Interviewer: Which residue stands out at this site?

Designer: A tyrosine on a helix of the target, a response regulator from an unclassified Butyrivibrio. Both the nanobody's framework and its CDR3 reach it. All structures and binding changes here are computed, not measured.

Interviewer: The target sequence is: MSKKILAVDDSVVETMYLKGFAGKIDDVTFEYAKSHEEAIKLCSQEKFGLILIDECMPDGDAFGLLAAIRELDDLNAKTPAIAMGNPSDFAGEEYLEKTGFANYLEKPVDFYMLKAAISLYSL

The starting nanobody is: QVQLQESGGGLVQAGGSLRLSCAASGRTDSSPAIGWFRQAPGKEREFVATVSGSGVSAVYADFVKGRFTLSRDNAKNMVYLQMNSLKPEDTAVYYCGASTVDIEDDEVYIDEYWGQGTQVTVSS

The two are predicted to dock like this:
């Protein structure tokens, strides 16, 4: 059974890269949301092993989306989440403690960093 | 074109330490993430640890358990793997690797680059 990953990002270019990376990772299936609304809908319908959330979206910051997903129901209440963004967005270790993200990925997302994150964190 | 060269391997007794280096060179528009992998005889190559291009974040395999630490010096194009509390199970050839991404005809192509490897042997 493959691992299900939700990627939340409104960037066409970043999503193209993630789709290309997904095709090179064995036993992984990606779903994509271009808005926080789409992400919430998908998280109410499907159990994910890992959620990747872009920090810079017009809908709001990644912490706000994660909080909303955690409040839906049991389906994704404990699903690990990783923020994607620039290094400055993450203010070091304090960011993870304040937000509940398991880790973060620097953009542009690197293939080996993505593979490692999936391997370590995805349910 | 990215070229990678490992160094710092050797023979060490259990409980000892080694510091591996990965020198990166070649044409690049940015510093790629650098991963360390290892391959013991008769086994598949396995992930050890990866550090981001900026050096701000790193991911470690579970078996590392805080014994290994990555660091990065982008001014020198060097990545270091400090290996402490070495065990005989850590005996392997250690490779550093990187990838680059190209888009051609709406397809994403990933090119992987590997060093030649450095032998680490941990005796009891």
């Amino acid at each position: 059974m493959s691992k299900k990953i939700l990627a939340v990002d409104d960037s066409v270019v970043e999503t193209m890269y993630l789709k290309g990376f997904a095709g090179k990772i064995d036993d992984v299936t990606f779903e994509y949301a271009k808005s926080h609304e789409e992400a919430i809908k998908l998280c109410s319908q499907e159990k994910f092993g890992l959620i990747l959330i872009d920090e810079c979206m017009p809908d709001g910051d990644a912490f706000g989306l994660l909080a909303a997903i955690r409040e839906l129901d049991d389906l994704n209440a404990k699903t690990p989440a990783i923020a994607m963004g620039n290094p400055s967005d993450f203010a070091g270790e304090e960011y993870l403690e304040k937000t509940g993200f398991a880790n973060y990925l620097e953009k542009p997302v690197d293939f080996y960093m993505l593979k490692a994150a999936i391997s370590l964190y995805s349910l | 074109q990215v070229q990678l060269q490992e160094s710092g391997g050797g023979l060490v007794q259990a409980g000892g330490s080694l510091r591996l280096s990965c020198a990166a060179s070649g044409r690049t528009d940015s510093s790629p993430a650098i991963g360390w992998f290892r391959q013991a005889p008769g086994k598949e190559r396995e992930f050890v640890a990866t550090v981001s291009g900026s050096g701000v974040s790193a991911v470690y395999a579970d078996f590392v358990k805080g014994r290994f630490t990555l660091s990065r010096d982008n001014a020198k194009n060097m990545v270091y793997l400090q290996m402490n509390s070495l065990k005989p199970e850590d005996t392997a050839v250690y490779y550093c690797g990187a990838s680059t991404v190209d888009i051609e005809d709406d397809e994403v192509y990933i090119d992987e680059y590997w060093g030649q490897g450095t032998q680490v042997t941990v005796s009891s």

Numbering runs sequentially along each chain, and substitutions are always the binder's. Is binding tighter or looser after p.Val56Lys + p.Val101Ile?

Designer: Neither, really, in the prediction, so the start remains the parent sequence, our running best. In CDR2, Lys56 trades valine's packing against target Pro87 and Tyr104 for a main-chain hydrogen bond to that tyrosine. In CDR3, Ile101 meets target Tyr17 and Phe21 as valine does.

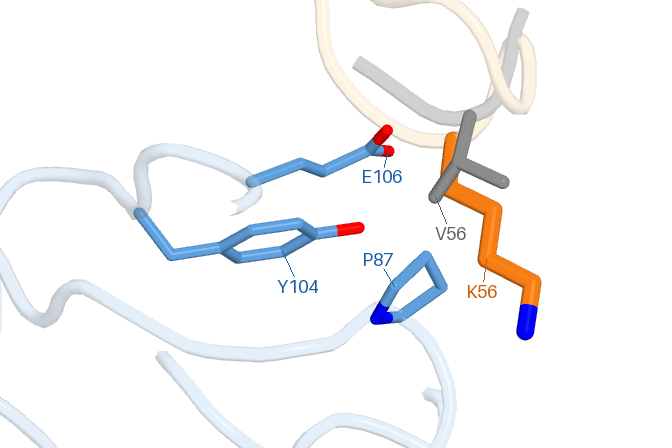
The p.Val56Lys substitution, old side chain gray and new orange, with target Pro87, Tyr104 and Glu106 in blue. In every panel, a dashed line is a polar contact in that particular model; the text follows the consensus of the predictions, so the two can differ.

Interviewer: Should p.Ile110Ser be avoided?

Designer: Yes, predicted binding drops sharply. CDR3's Ile110 rests against target Phe21, Lys24 and Phe111, and with serine no reliable bound arrangement emerges. A small polar side chain probably cannot cover those aromatic rings.

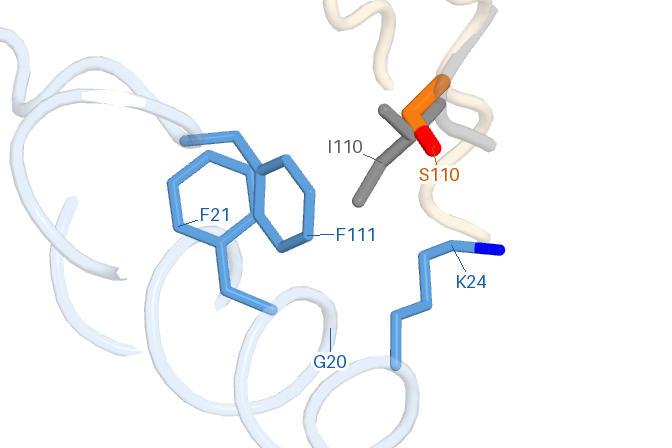
The p.Ile110Ser substitution beside target Phe21, Lys24 and Phe111.

Interviewer: Will p.Val108Thr let the binder engage the target more strongly?

Designer: No, about as strongly, as modelled, and the parent sequence stays. CDR3's Val108 touches target Met16, Gly20 and Phe21; the similarly shaped but more polar threonine keeps only the glycine. Binder Ser54 adds a main-chain hydrogen bond to target Glu106, perhaps compensating.

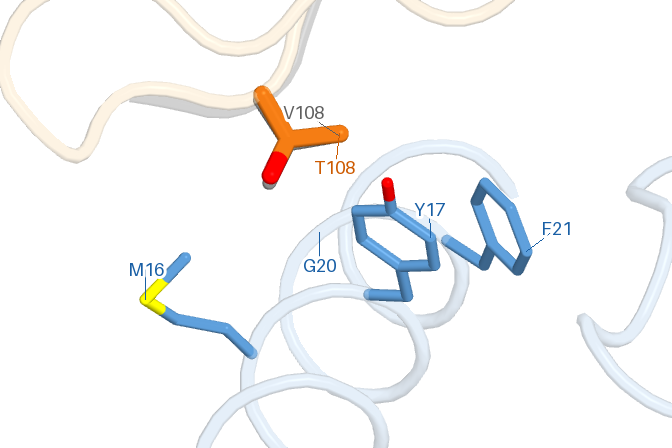
The p.Val108Thr substitution with target Met16, Tyr17, Gly20 and Phe21.

Interviewer: Tighter or looser after p.Ala33Val + p.Val101Leu?

Designer: Much looser, by prediction, with no trustworthy placement of the binder. CDR1's Ala33 normally sits against target Asp110 and Met113, and binder Val101 against target Tyr17 and Phe21. Extra bulk may crowd either spot, but this step cannot say which.

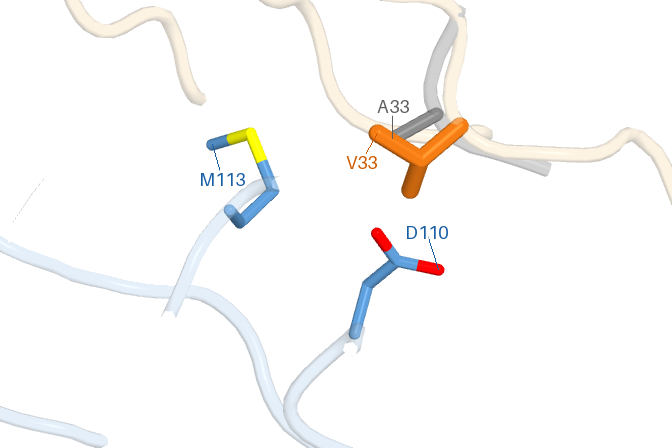
The p.Ala33Val substitution near target Asp110 and Met113.

Interviewer: Is p.Ser57Asn + p.Ser99Ala something to avoid?

Designer: No, it boosts predicted binding, and both enter the parent sequence. CDR2's Asn57 keeps serine's packing against target Tyr104 and adds a hydrogen bond to its backbone. CDR3's Ala99 settles against target Phe111 and Tyr112, which serine only grazes. Either the longer amide or the nonpolar methyl could be responsible.

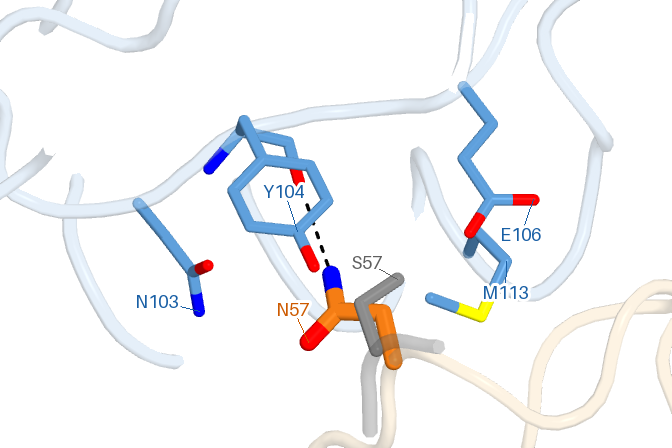
The p.Ser57Asn substitution with target Asn103, Tyr104, Glu106 and Met113.

Interviewer: Will p.Val56Arg make the binder engage more strongly?

Designer: Yes, more strongly in the model, so it is kept. Valine now only skims target Tyr104 and Glu106, whereas the arginine's main chain hydrogen-bonds to that tyrosine. Lysine makes the same bond in the first step's neutral pair, so the contacts don't fully explain this gain.

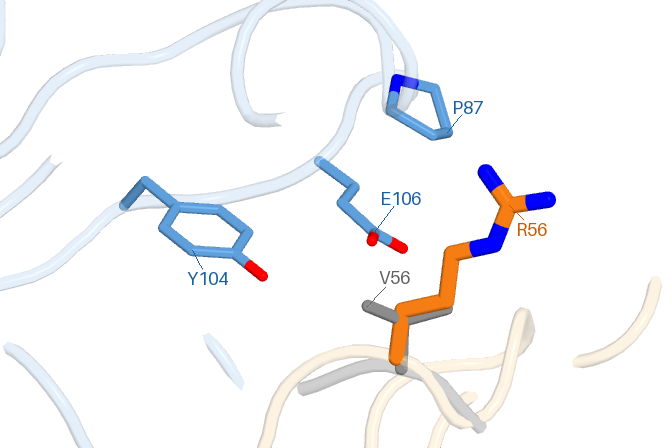
The p.Val56Arg substitution beside target Pro87, Tyr104 and Glu106.

Interviewer: Tighter or looser binding with p.Ser54Glu?

Designer: Looser, as computed. CDR2's Ser54 hydrogen-bonds to target Glu106, while glutamate finds no lasting partner, plausibly because the two acids repel. A new salt bridge from binder Arg56 to target Glu106 doesn't make up the loss.

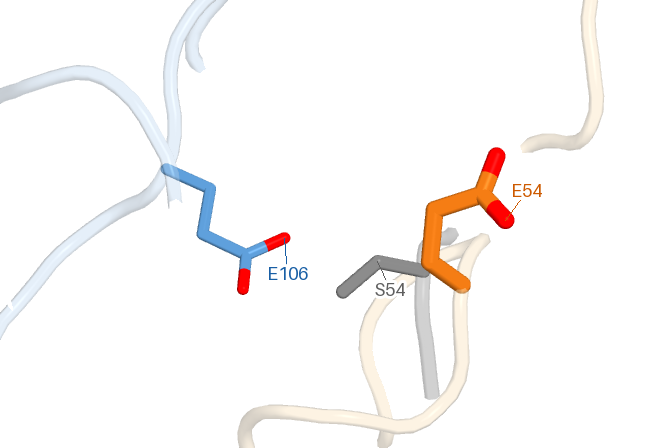
The p.Ser54Glu substitution with target Glu106.

Interviewer: Should we avoid p.Gly97Thr + p.Val108Asp?

Designer: Yes, expected binding falls. CDR3's Thr97 gains packing and a hydrogen bond with target Tyr112, which glycine hardly reaches. But binder Asp108 gives up valine's contacts with target Met16, Tyr17, Gly20 and Phe21, and merely brushes Lys24. Charge probably suits that greasy patch poorly, though neither substitution is isolated.

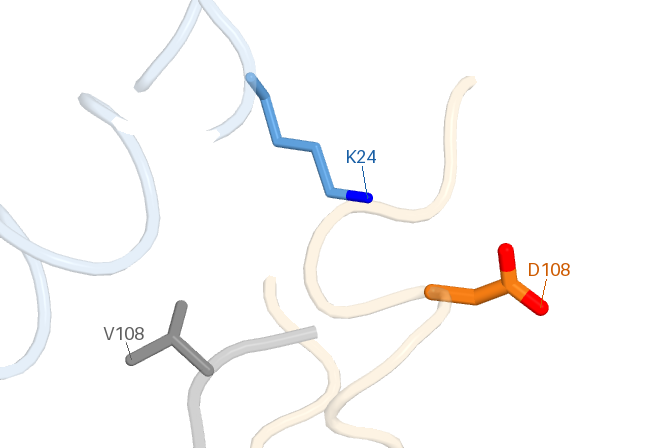
The p.Val108Asp substitution near target Lys24, with the old binder laid onto the new pose.

Interviewer: Will p.Ala33Leu + p.Ser54Glu give a stronger hold on the target?

Designer: No, a far weaker one is predicted. Binder Leu33 reaches target Phe111 but loses alanine's packing against Met113 and its main-chain hydrogen bond to target Asp110. Binder Glu54 again lacks a partner. Since p.Ser54Glu alone costs less, leucine probably adds damage by crowding a snug spot.

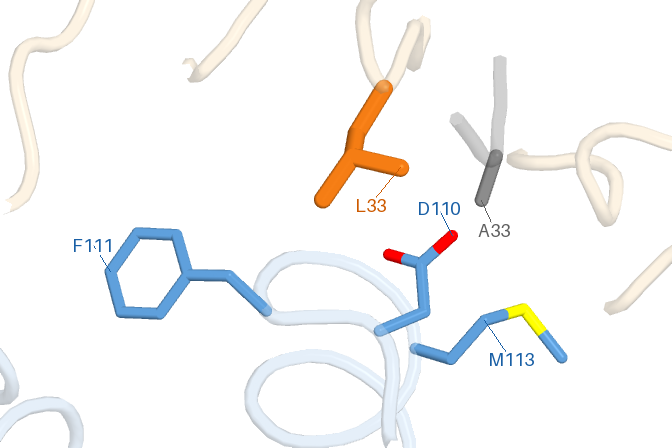
The p.Ala33Leu substitution with target Asp110, Phe111 and Met113.

Interviewer: Tighter or looser after p.Asn57Thr + p.Val108Gln?

Designer: Looser, the model says. Binder Thr57 exchanges asparagine's hydrogen bonds to target Asn103 and Tyr104 for bonds to Glu106. Binder Gln108 bonds to the backbone of target Tyr17 and Phe21 but loses valine's packing against Met16 and Tyr17. The new bonds may not repay the cost of shedding water, and either substitution could be at fault.

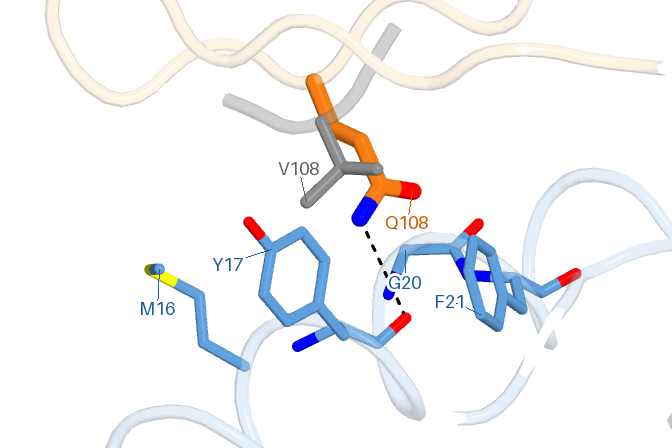
The p.Val108Gln substitution beside target Met16, Tyr17, Gly20 and Phe21.

Interviewer: Should p.Ala58Leu be avoided?

Designer: Not necessarily; it's predicted to be neutral, though it isn't kept. Either side chain at this CDR2 position scarcely reaches target Asn103. Neighbouring Asn57 picks up contacts with target Glu106 and Met113, without evident benefit.

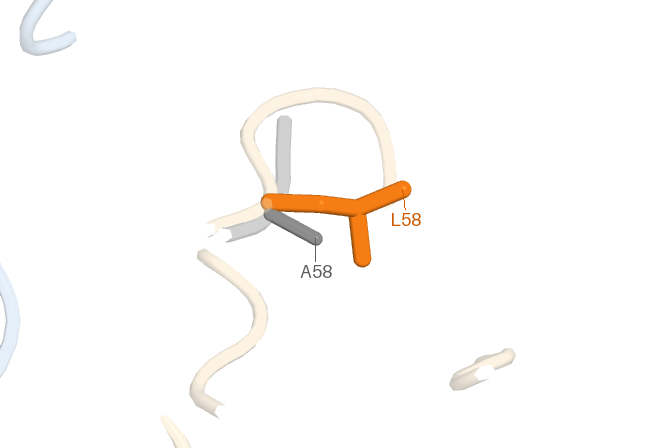
The p.Ala58Leu substitution, with no target residue close enough to draw.

Interviewer: Will p.Gly35Pro let the binder engage more strongly?

Designer: Yes, more strongly by prediction, and it joins the parent sequence. CDR1's Gly35 hardly meets target Tyr112, while proline presses against it. Added nonpolar surface probably fills a gap, even as binder Val59 and Val108 lose touch with target Ala116 and Phe21, respectively.

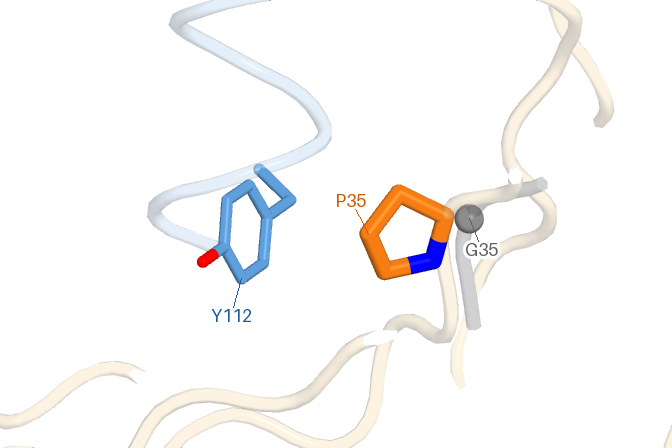
The p.Gly35Pro substitution beside target Tyr112.

Interviewer: Does p.Asp106Ser tighten or loosen binding?

Designer: Neither, really, as computed, so aspartate stays. Both residues at this CDR3 position only graze target Met16, suggesting the charge matters little. Binder Val108 regains target Phe21 to no clear effect.

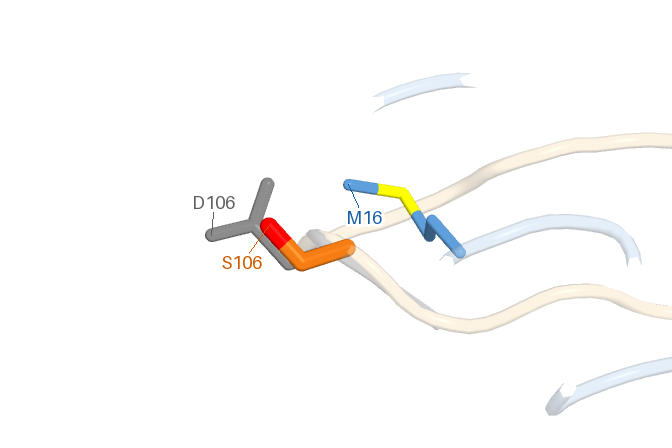
The p.Asp106Ser substitution near target Met16.

Interviewer: Is p.Pro35Ala one to avoid?

Designer: Not necessarily; modelled binding holds level, and the parent sequence retains proline. Alanine also lies against target Tyr112, so the benefit over glycine probably comes from a small nonpolar side chain rather than proline's particular ring.

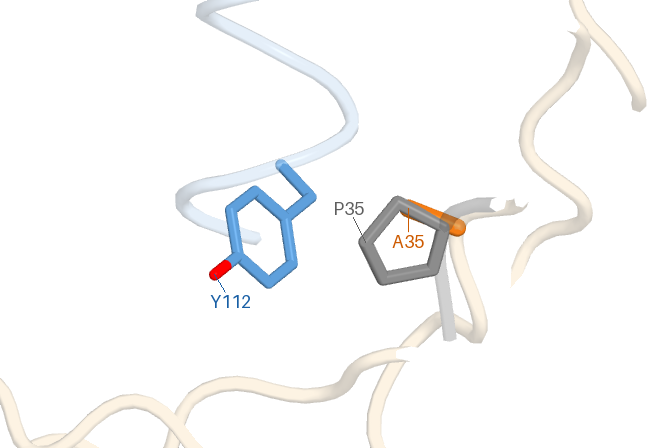
The p.Pro35Ala substitution with target Tyr112.

Interviewer: Will the binder engage more strongly with p.Val59Phe?

Designer: Yes, more strongly in the prediction, and it is carried forward. In the parent sequence, CDR2's Val59 touches only target Leu120. Phenylalanine keeps that and reaches target Asn103, Leu105, Met113, Ala116, Ala117 and Tyr121. Its broad ring appears to fill a mostly hydrophobic groove between strand and helix.

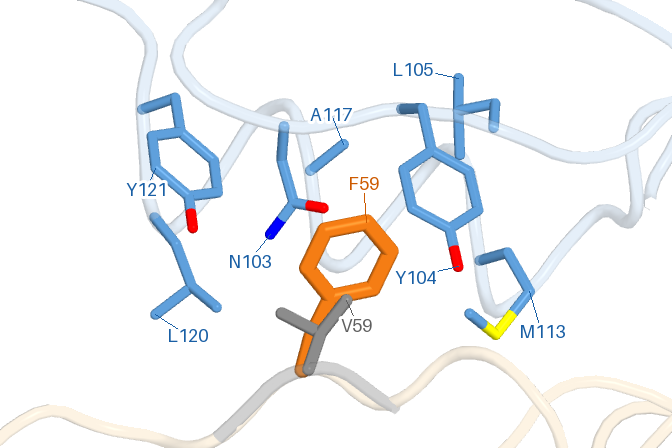
The p.Val59Phe substitution among target Asn103, Leu105, Met113, Ala117, Leu120 and Tyr121.

Interviewer: Tighter or looser after p.Ser31Arg?

Designer: Neither, according to the model, so serine stays. CDR1's Ser31 hydrogen-bonds to target Asp110, while arginine makes no persistent contact. Binder Ala99 and Trp114 gain packing against target Phe111 and Tyr112, respectively, which may offset that.

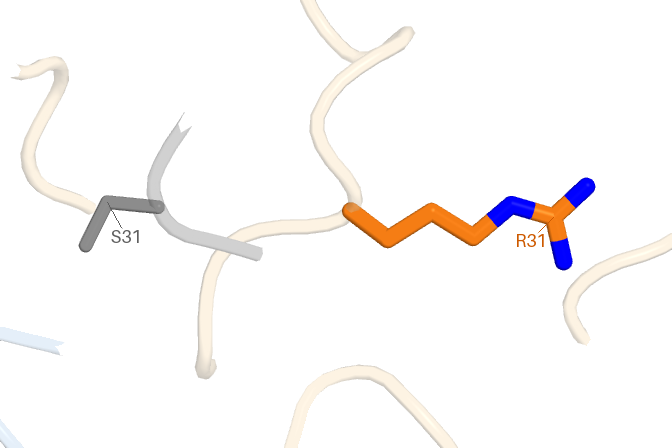
The p.Ser31Arg substitution, with the old binder laid onto the new pose and no target residue close enough to draw.

Interviewer: Which design comes out best overall?

Designer: The one carrying p.Gly35Pro + p.Val56Arg + p.Ser57Asn + p.Val59Phe + p.Ser99Ala. It is predicted to bind far better than the start, with a confidently modelled interface.

Its sequence is: QVQLQESGGGLVQAGGSLRLSCAASGRTDSSPAIPWFRQAPGKEREFVATVSGSGRNAFYADFVKGRFTLSRDNAKNMVYLQMNSLKPEDTAVYYCGAATVDIEDDEVYIDEYWGQGTQVTVSS

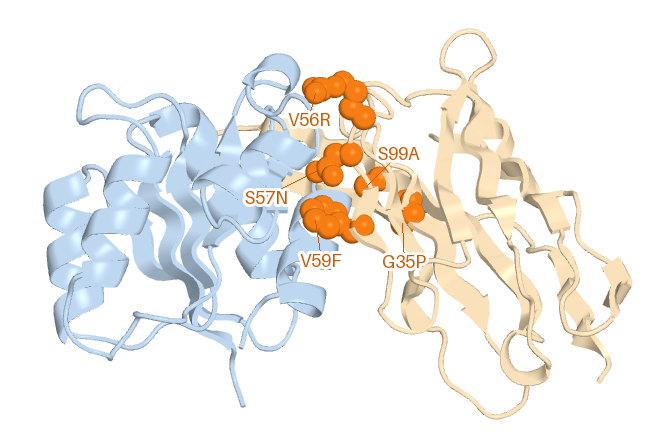
The whole final complex, target pale blue and binder pale orange, with side chains that differ from the start as orange spheres.

Interviewer: What does this target want from a binder?

Designer: The predictions favor nonpolar cover, sized to each spot. That means aromatic Phe59 in the groove by target Leu120, and a small proline or alanine at binder position 35 against target Tyr112, which binder Phe37, Ala99 and Glu112 also meet. CDR3's Val101, Ile103, Val108 and Ile110 cover the target helix bearing Tyr17 and Phe21, with threonine tolerated at binder position 108.

They also favor well-placed hydrogen bonds: binder Ser52 and Ser54 to target Glu106, binder Asn57 to the backbone of target Tyr104, and the main chain of binder Ala33 to target Asp110. Binder Arg56 is preferred over valine and, in the final complex, bonds to the backbone of target Pro87.

On the binder, they argue against serine at 110 and glutamate at 54 and, less certainly because the evidence comes from pairs, against bulk at 33 and aspartate or glutamine at 108.